# Designing a minibinder for a bacterial PBP-family phospholipid-binding protein

Target sequence: MRKAGLILAMLGLSVSLSRAQTFTLKSKDLGGQATIKQVFNGFGCKGENISPQLSWENAPAQTKSFVVTVYDPDAPTGSGWWHWLVFDIPANVNELKSGAGDILKNLIPQGAVQSKTDFGSYGYGGPCPPEGDDFHRYVFTIHALKVEKLGLDKNANPALVGFYLKQNTIAKASVIAYYKR

Starting binder, 69 residues: EEDEIKPIDLEEFKEKVRKEVDEEDLKYFDEVFEYYKKQYEKMGGKMTYKEFRDNIRTALSNIKKYFPQ

A model of the two together, with the target as the first chain:
């Protein structure tokens, strides 16, 4: 009957290791609220429009590619606001550097695509919630996909990208930055 | 052709697209156009006429939903 105690100890250790292996997204540049560095530059907003650093770890072993999205579900549009979409990120990549959302900086991984946002432009467009609104949630999400390519080009609208993400995502993790002006 | 990457006369383009925009959307037209002009220049002019026009139309449609006043 002492063998049952050893099995429980091994199971306890196994549970602890499993929690440490959870798919996780983090950022050196986000502390829970967006700063002027991430805020959009346009439409009355005077931010620097710098995409935050994003890093992820513990993706499922069968991951074939990643997608990064930034989505505001609180935008008063009836369908939110997609601020950034980066798909076809190779499975061996685990970071996007600060400023990667600027298409001129060549900071996204080779083979990855920055597709059209709800701004109608390519690359990162930061928070710019209407004056007088309460805090908006800016949801930064890493998606681990079971396919290498979504089969879409840079001009796919955000809703179509979202539809393909739902079909192919095997894990995801998010961080939220709040902002209001 | 609209699907080809070729030099775009930005003033002619602006005037053509302005005429296609509903009166209620003109409020933001100049700001949206200026933003996309910068995007076009950052891309080295590597944006088709159709892409440029469609991106502006998308932005105007979305922005009036975002800022409904």

All structures and binding outcomes here are computed, not measured.

## 1. Glu51Tyr

Q: Binder Glu51, in helix 3, hydrogen-bonds to target Asn155. Is the Glu51Tyr variant predicted to bind more tightly than the starting design?

A: No; predicted binding is much weaker, so Glu51 stays. The variant cannot be placed reliably on the target. A bulky, uncharged ring may suit this polar spot poorly.

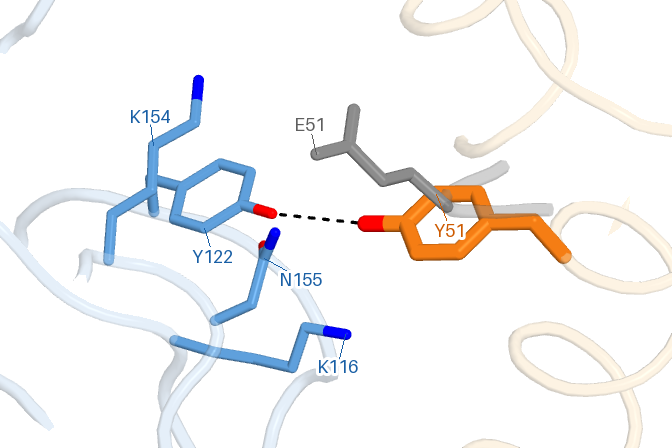
Glu51Tyr near target Lys154 and Asn155, with the old side chain gray, the new one orange and target residues blue. These views use one predicted model apiece and draw its polar contacts as dashes; a bond that most other predictions lack is treated as absent in the text.

## 2. Phe67Val

Q: Binder Phe67, in the tail, rests on target Pro130. Does Phe67Val compromise predicted recognition?

A: Yes, recognition suffers, and Phe67 stays. No dependable binding arrangement emerges. Valine is probably too short to replace a ring lying against proline.

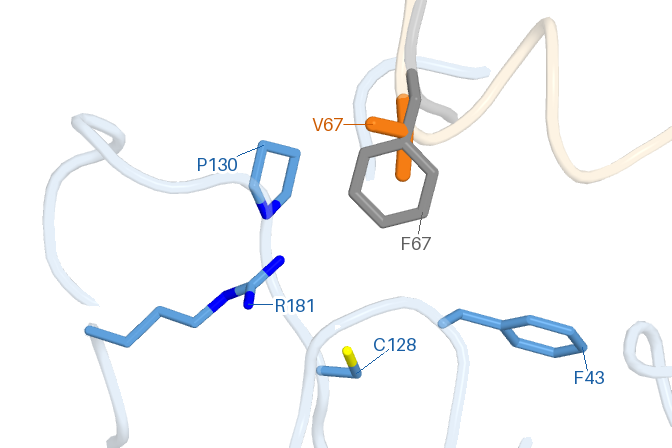
Phe67Val near target Phe43 and Pro130.

## 3. Met47Leu

Q: Binder Met47, in a loop, only grazes target Tyr122. Does Met47Leu leave the target bound more firmly in the model?

A: Yes, more firmly, and it is carried forward. Leu47 settles against target Tyr122, its branched, less flexible side chain probably fitting the ring more snugly.

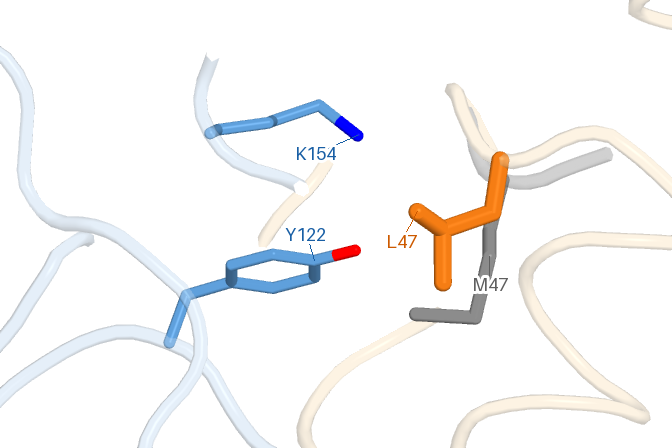
Met47Leu near target Tyr122 and Lys154.

## 4. Gln39Glu

Q: Binder Gln39, in helix 2, touches target Ser121 and Tyr122, hydrogen-bonding to the latter's backbone. Could Gln39Glu boost predicted binding?

A: No, binding likely stays level, and Gln39 remains. Glu39 makes no lasting target contact, suggesting that the glutamine's contacts contribute little.

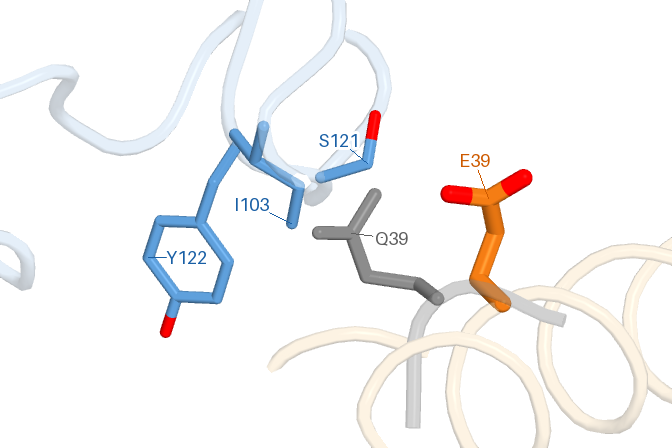
Gln39Glu near target Ser121 and Tyr122.

## 5. Asn62Arg

Q: Binder Asn62, in helix 3, lies against target Trp81 and hydrogen-bonds to the backbone of target Asp118. Keep Asn62Arg, cut it, or indifferent?

A: Cut; predicted binding worsens sharply. Arg62 still touches Trp81, forms a salt bridge with Asp118 and hydrogen-bonds to target Ser79 and Gly80. However, the Asp118 backbone bond goes, and binder Glu51 and Asn55 lose contacts. The long side chain may push helix 3 out of position.

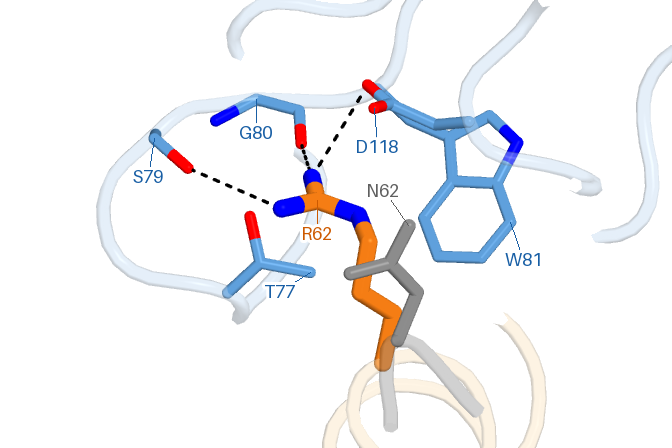
Asn62Arg near target Ser79, Gly80, Trp81 and Asp118.

## 6. Tyr35Phe/Ala59Phe

Q: Binder Tyr35, in helix 2, leans on target Phe40, while binder Ala59, in helix 3, just brushes target Phe119. Is Tyr35Phe/Ala59Phe predicted to bind more tightly than the best design so far?

A: No; binding is weaker, and the pair is dropped. Phe35 touches target Phe40 and Ser121, Phe59 meets target Phe43, Trp81 and Phe119, and binder Tyr28 also reaches Phe43. These added contacts do not explain the decline, and this variant alone cannot assign blame.

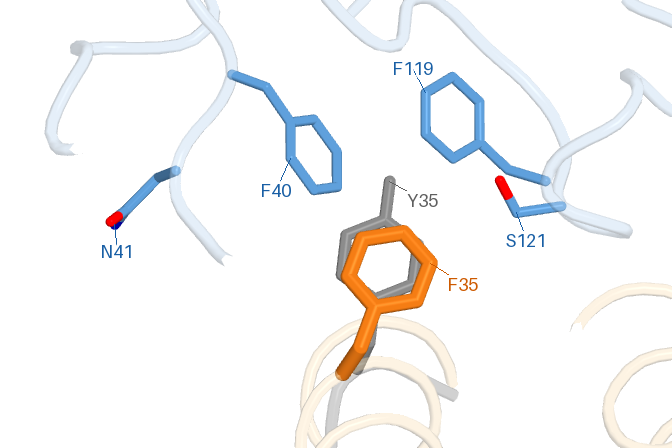
Tyr35Phe near target Phe40 and Ser121.

## 7. Asn62Lys

Q: Binder Asn62 contacts target Trp81 and the backbone of target Asp118. Does Asn62Lys compromise predicted recognition?

A: Yes, severely, so Asn62 stays. The model finds no trustworthy placement. With both lysine and arginine faring badly, the site seems to prefer a short, neutral hydrogen-bonding group, despite the nearby acid.

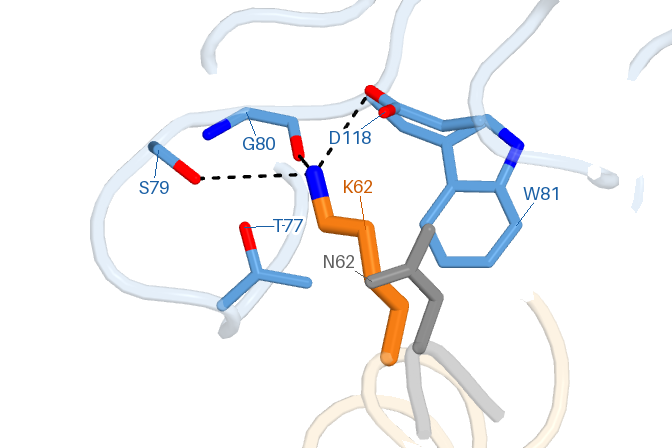
Asn62Lys near target Trp81 and Asp118.

## 8. Gln39Arg/Lys42Phe

Q: In helix 2, binder Gln39 contacts target Ser121 and Tyr122, while binder Lys42 forms a salt bridge with target Asp102 and touches Ile103 and Leu104. Does Gln39Arg/Lys42Phe leave the modelled target bound more firmly?

A: No, far less firmly, and both are discarded. The predicted complex is too uncertain to read. The bulkier side chains may crowd this edge, but their effects cannot be separated.

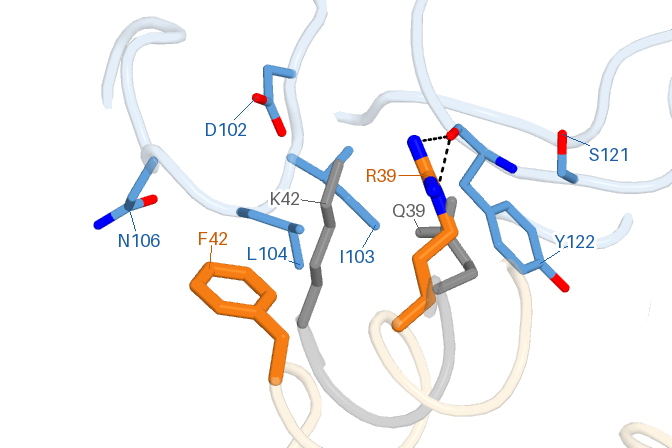
Gln39Arg/Lys42Phe near target Asp102, Ile103, Leu104, Ser121 and Tyr122.

## 9. Tyr35Phe

Q: Binder Tyr35 rests against target Phe40. Could Tyr35Phe alone boost predicted binding?

A: No, binding likely stays level, and Tyr35 remains. Phe35 touches target Phe40 and Phe43, so the ring appears to matter more than the hydroxyl. This mutation by itself does not account for variant 6.

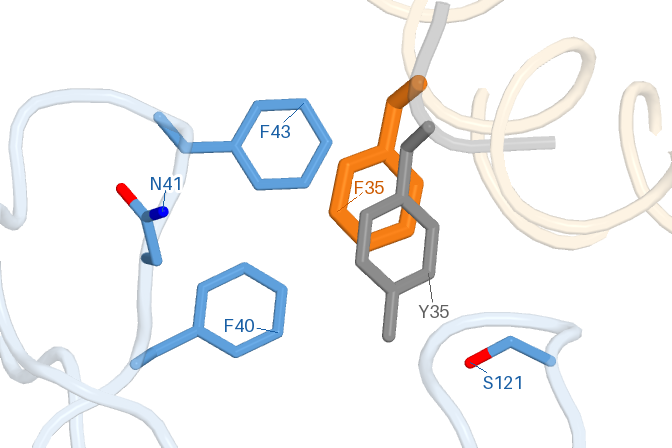
Tyr35Phe near target Phe40 and Phe43.

## 10. Val17Phe/Ala59Phe

Q: Binder Val17, in helix 1, makes no persistent target contact, and binder Ala59 scarcely reaches target Phe119. What is the call on Val17Phe/Ala59Phe?

A: Keep both; predicted binding improves. Phe17 stays off the target, while Phe59 nestles among target Phe43, Trp81 and Phe119. Binder Tyr36 loses its packing against target Ser121. Filling the aromatic patch is a plausible benefit, but Phe17 could act through the binder's fold, and variant 6 shows that Phe59 does not guarantee a gain.

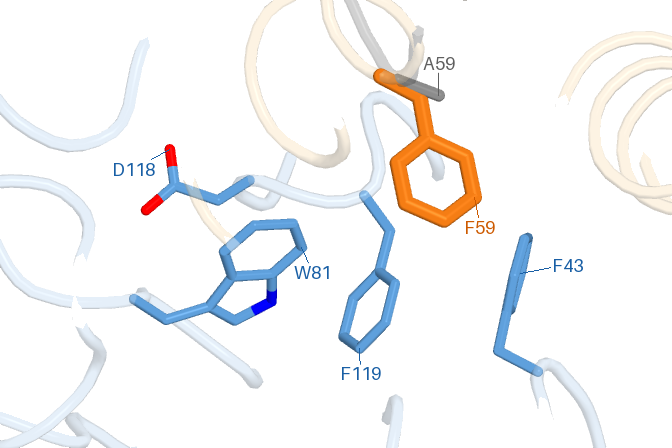
Ala59Phe near target Phe43, Trp81 and Phe119.

## 11. Glu31Ala/Phe67Ile

Q: Binder Glu31, in helix 2, touches target Phe43 and hydrogen-bonds to its backbone; binder Phe67 covers target Pro130. Is Glu31Ala/Phe67Ile predicted to bind more tightly than the best design so far?

A: No; binding is much weaker, and neither is kept. Ala31 only skims Phe43, Ile67 has no stable target contact, and binder Tyr36, Ile63 and Tyr66 each lose a contact. Losing the hydrogen bond, the ring or both could be responsible.

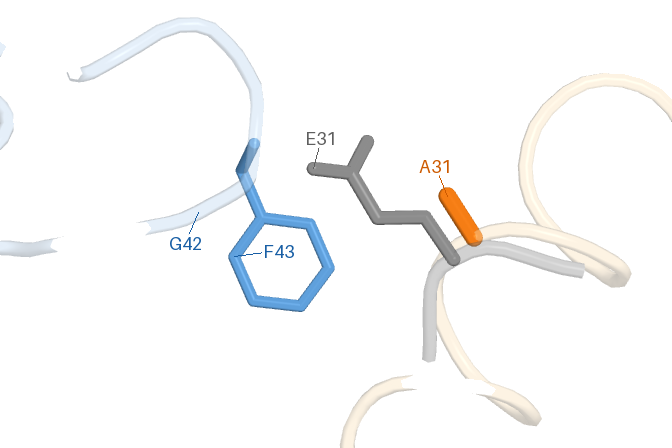
Glu31Ala near target Gly42 and Phe43.

## 12. Tyr36Gln

Q: Binder Tyr36, in helix 2, hydrogen-bonds to the backbone of target Phe119 and Gly120 and presses against Gly120. Does Tyr36Gln compromise predicted recognition?

A: No, recognition improves greatly, and Gln36 is carried forward. It keeps both bonds with less bulk. Binder Val32 leaves target Phe43, but binder Tyr35 and Asn55 gain packing against target Phe119 and Tyr122, respectively, and binder Asn62 adds a hydrogen bond to target Asp118. The smaller side chain probably lets both helices seat better.

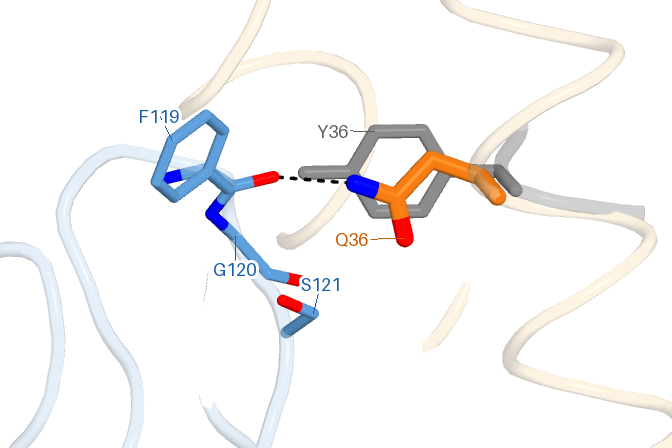
Tyr36Gln near target Phe119, Gly120 and Ser121.

## 13. Lys42Met

Q: Binder Lys42 pairs with the charge of target Asp102 and touches target Ile103. Does Lys42Met leave the modelled target bound more firmly?

A: No, about as firmly, so Lys42 stays. Met42 gives up the salt bridge but lies against target Ile103 and Leu104. Nonpolar contact may offset the lost charge pair.

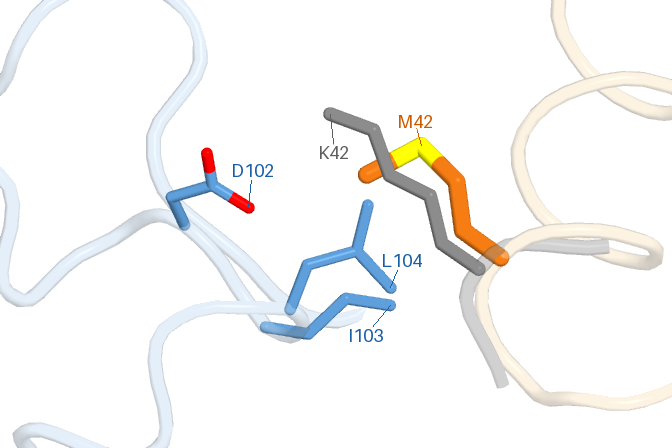
Lys42Met near target Asp102, Ile103 and Leu104.

## 14. Gln36Arg

Q: Binder Gln36 hydrogen-bonds to the backbone of target Phe119 and Gly120. Could Gln36Arg boost predicted binding?

A: No, it likely reduces binding, and Gln36 stays. Arg36 keeps both bonds and presses on target Gly120 and Ser121, while binder Asn62 loses its packing against target Asp118. As with tyrosine, extra bulk here may hinder seating.

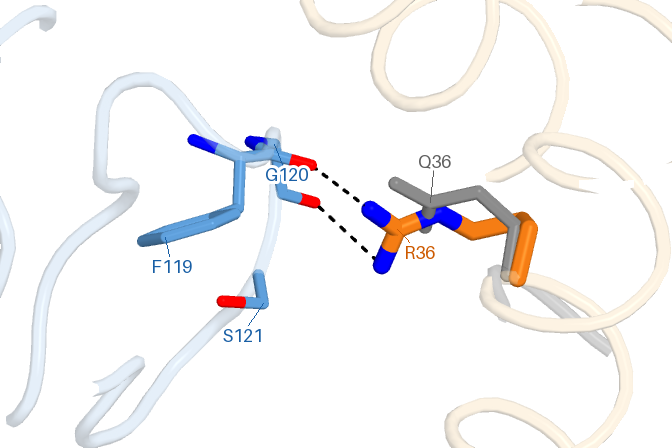
Gln36Arg near target Phe119, Gly120 and Ser121.

## 15. Ile63Asp

Q: Binder Ile63, in helix 3, sits against target Phe43 and Trp81. Keep Ile63Asp, cut it, or indifferent?

A: Cut; predicted binding worsens greatly. Asp63 holds no target contact, binder Lys65 leaves target Thr77, and binder Tyr66 leaves target Ala75 and Trp81. New contacts elsewhere do not compensate. Burying a charge against aromatic rings is costly, which probably loosens this end of the helix.

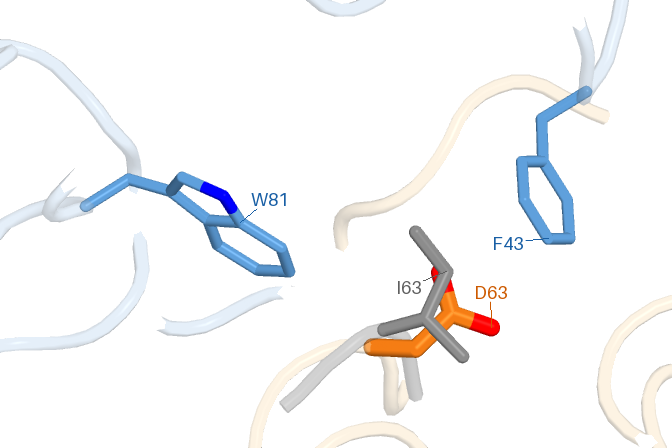
Ile63Asp near target Phe43 and Trp81.

## 16. Phe59Gly

Q: Binder Phe59 contacts target Phe43, Trp81 and Phe119. Is Phe59Gly predicted to bind more tightly than the best design so far?

A: No; binding is weaker, so Phe59 stays. Gly59 makes only glancing contact with target Asp118, Phe119 and Gly120, and binder Asn55 trades its bond to Gly120 for one to target Lys116. The ring seems useful in this design, although glycine may also destabilize the helix.

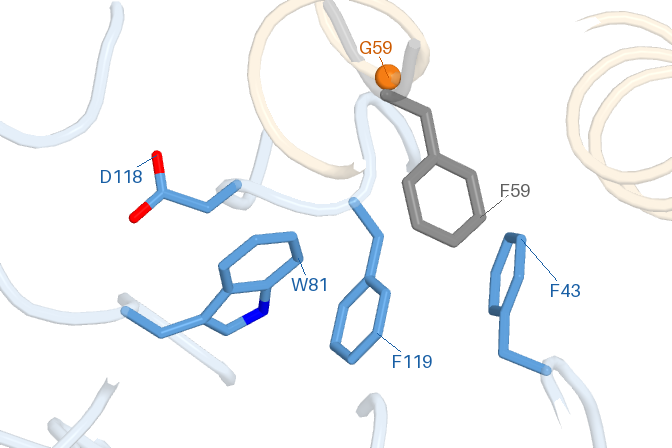
Phe59Gly near target Phe43, Trp81 and Phe119.

## 17. Phe67Tyr

Q: Binder Phe67 now touches target Phe43 and Pro130. Does Phe67Tyr compromise predicted recognition?

A: No, recognition is essentially unaffected, and Phe67 remains. Tyr67 keeps both contacts and adds a hydrogen bond to the backbone of target Cys128, with no net gain. Together with the valine and isoleucine variants, this suggests that the ring is what counts.

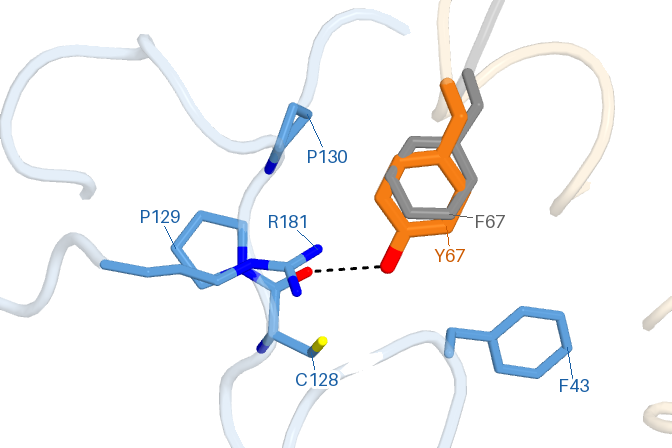
Phe67Tyr near target Phe43, Cys128 and Pro130.

## The resulting design

The best design overall is variant 12, carrying Val17Phe/Tyr36Gln/Met47Leu/Ala59Phe. It is predicted to bind far better than the start, with a confidently modelled interface.

Final sequence: EEDEIKPIDLEEFKEKFRKEVDEEDLKYFDEVFEYQKKQYEKMGGKLTYKEFRDNIRTFLSNIKKYFPQ

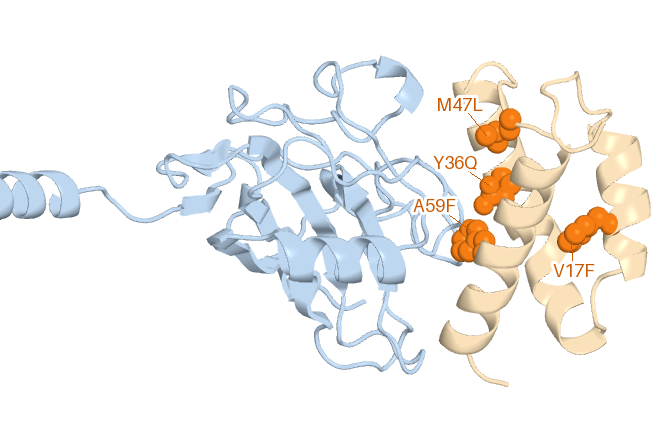
The final complex, with the target pale blue, the binder pale orange and the side chains that differ from the start as orange spheres.

## What this target wants

The predictions favor nonpolar side chains against target Phe43, Trp81 and Phe119: isoleucine at binder position 63 and, depending on accompanying mutations, phenylalanine at 59. Either phenylalanine or tyrosine serves at binder 35, beside target Phe40, and at 67, over target Pro130. Leucine at binder 47 suits target Tyr122. Binder Tyr66 lies against target Trp81 and the neighboring proline-rich loops, but was never varied.

Along the target backbone from Asp118 to Gly120, the predictions favor compact, neutral amides: binder Gln36 and Asn62. Binder Asn55 also bonds there, though its role is untested. Glutamate is worth retaining at binder 51, facing target Lys154 and Asn155, and possibly at 31, which was changed only in a pair. Binder 39 tolerates glutamate, and 42 tolerates methionine.

The predictions argue against long, positive side chains at binder 36 and 62, tyrosine at 36 or 51, glycine at 59, aspartate at 63, losing the ring at 67, and combining Arg39 with Phe42 or Phe35 with Phe59.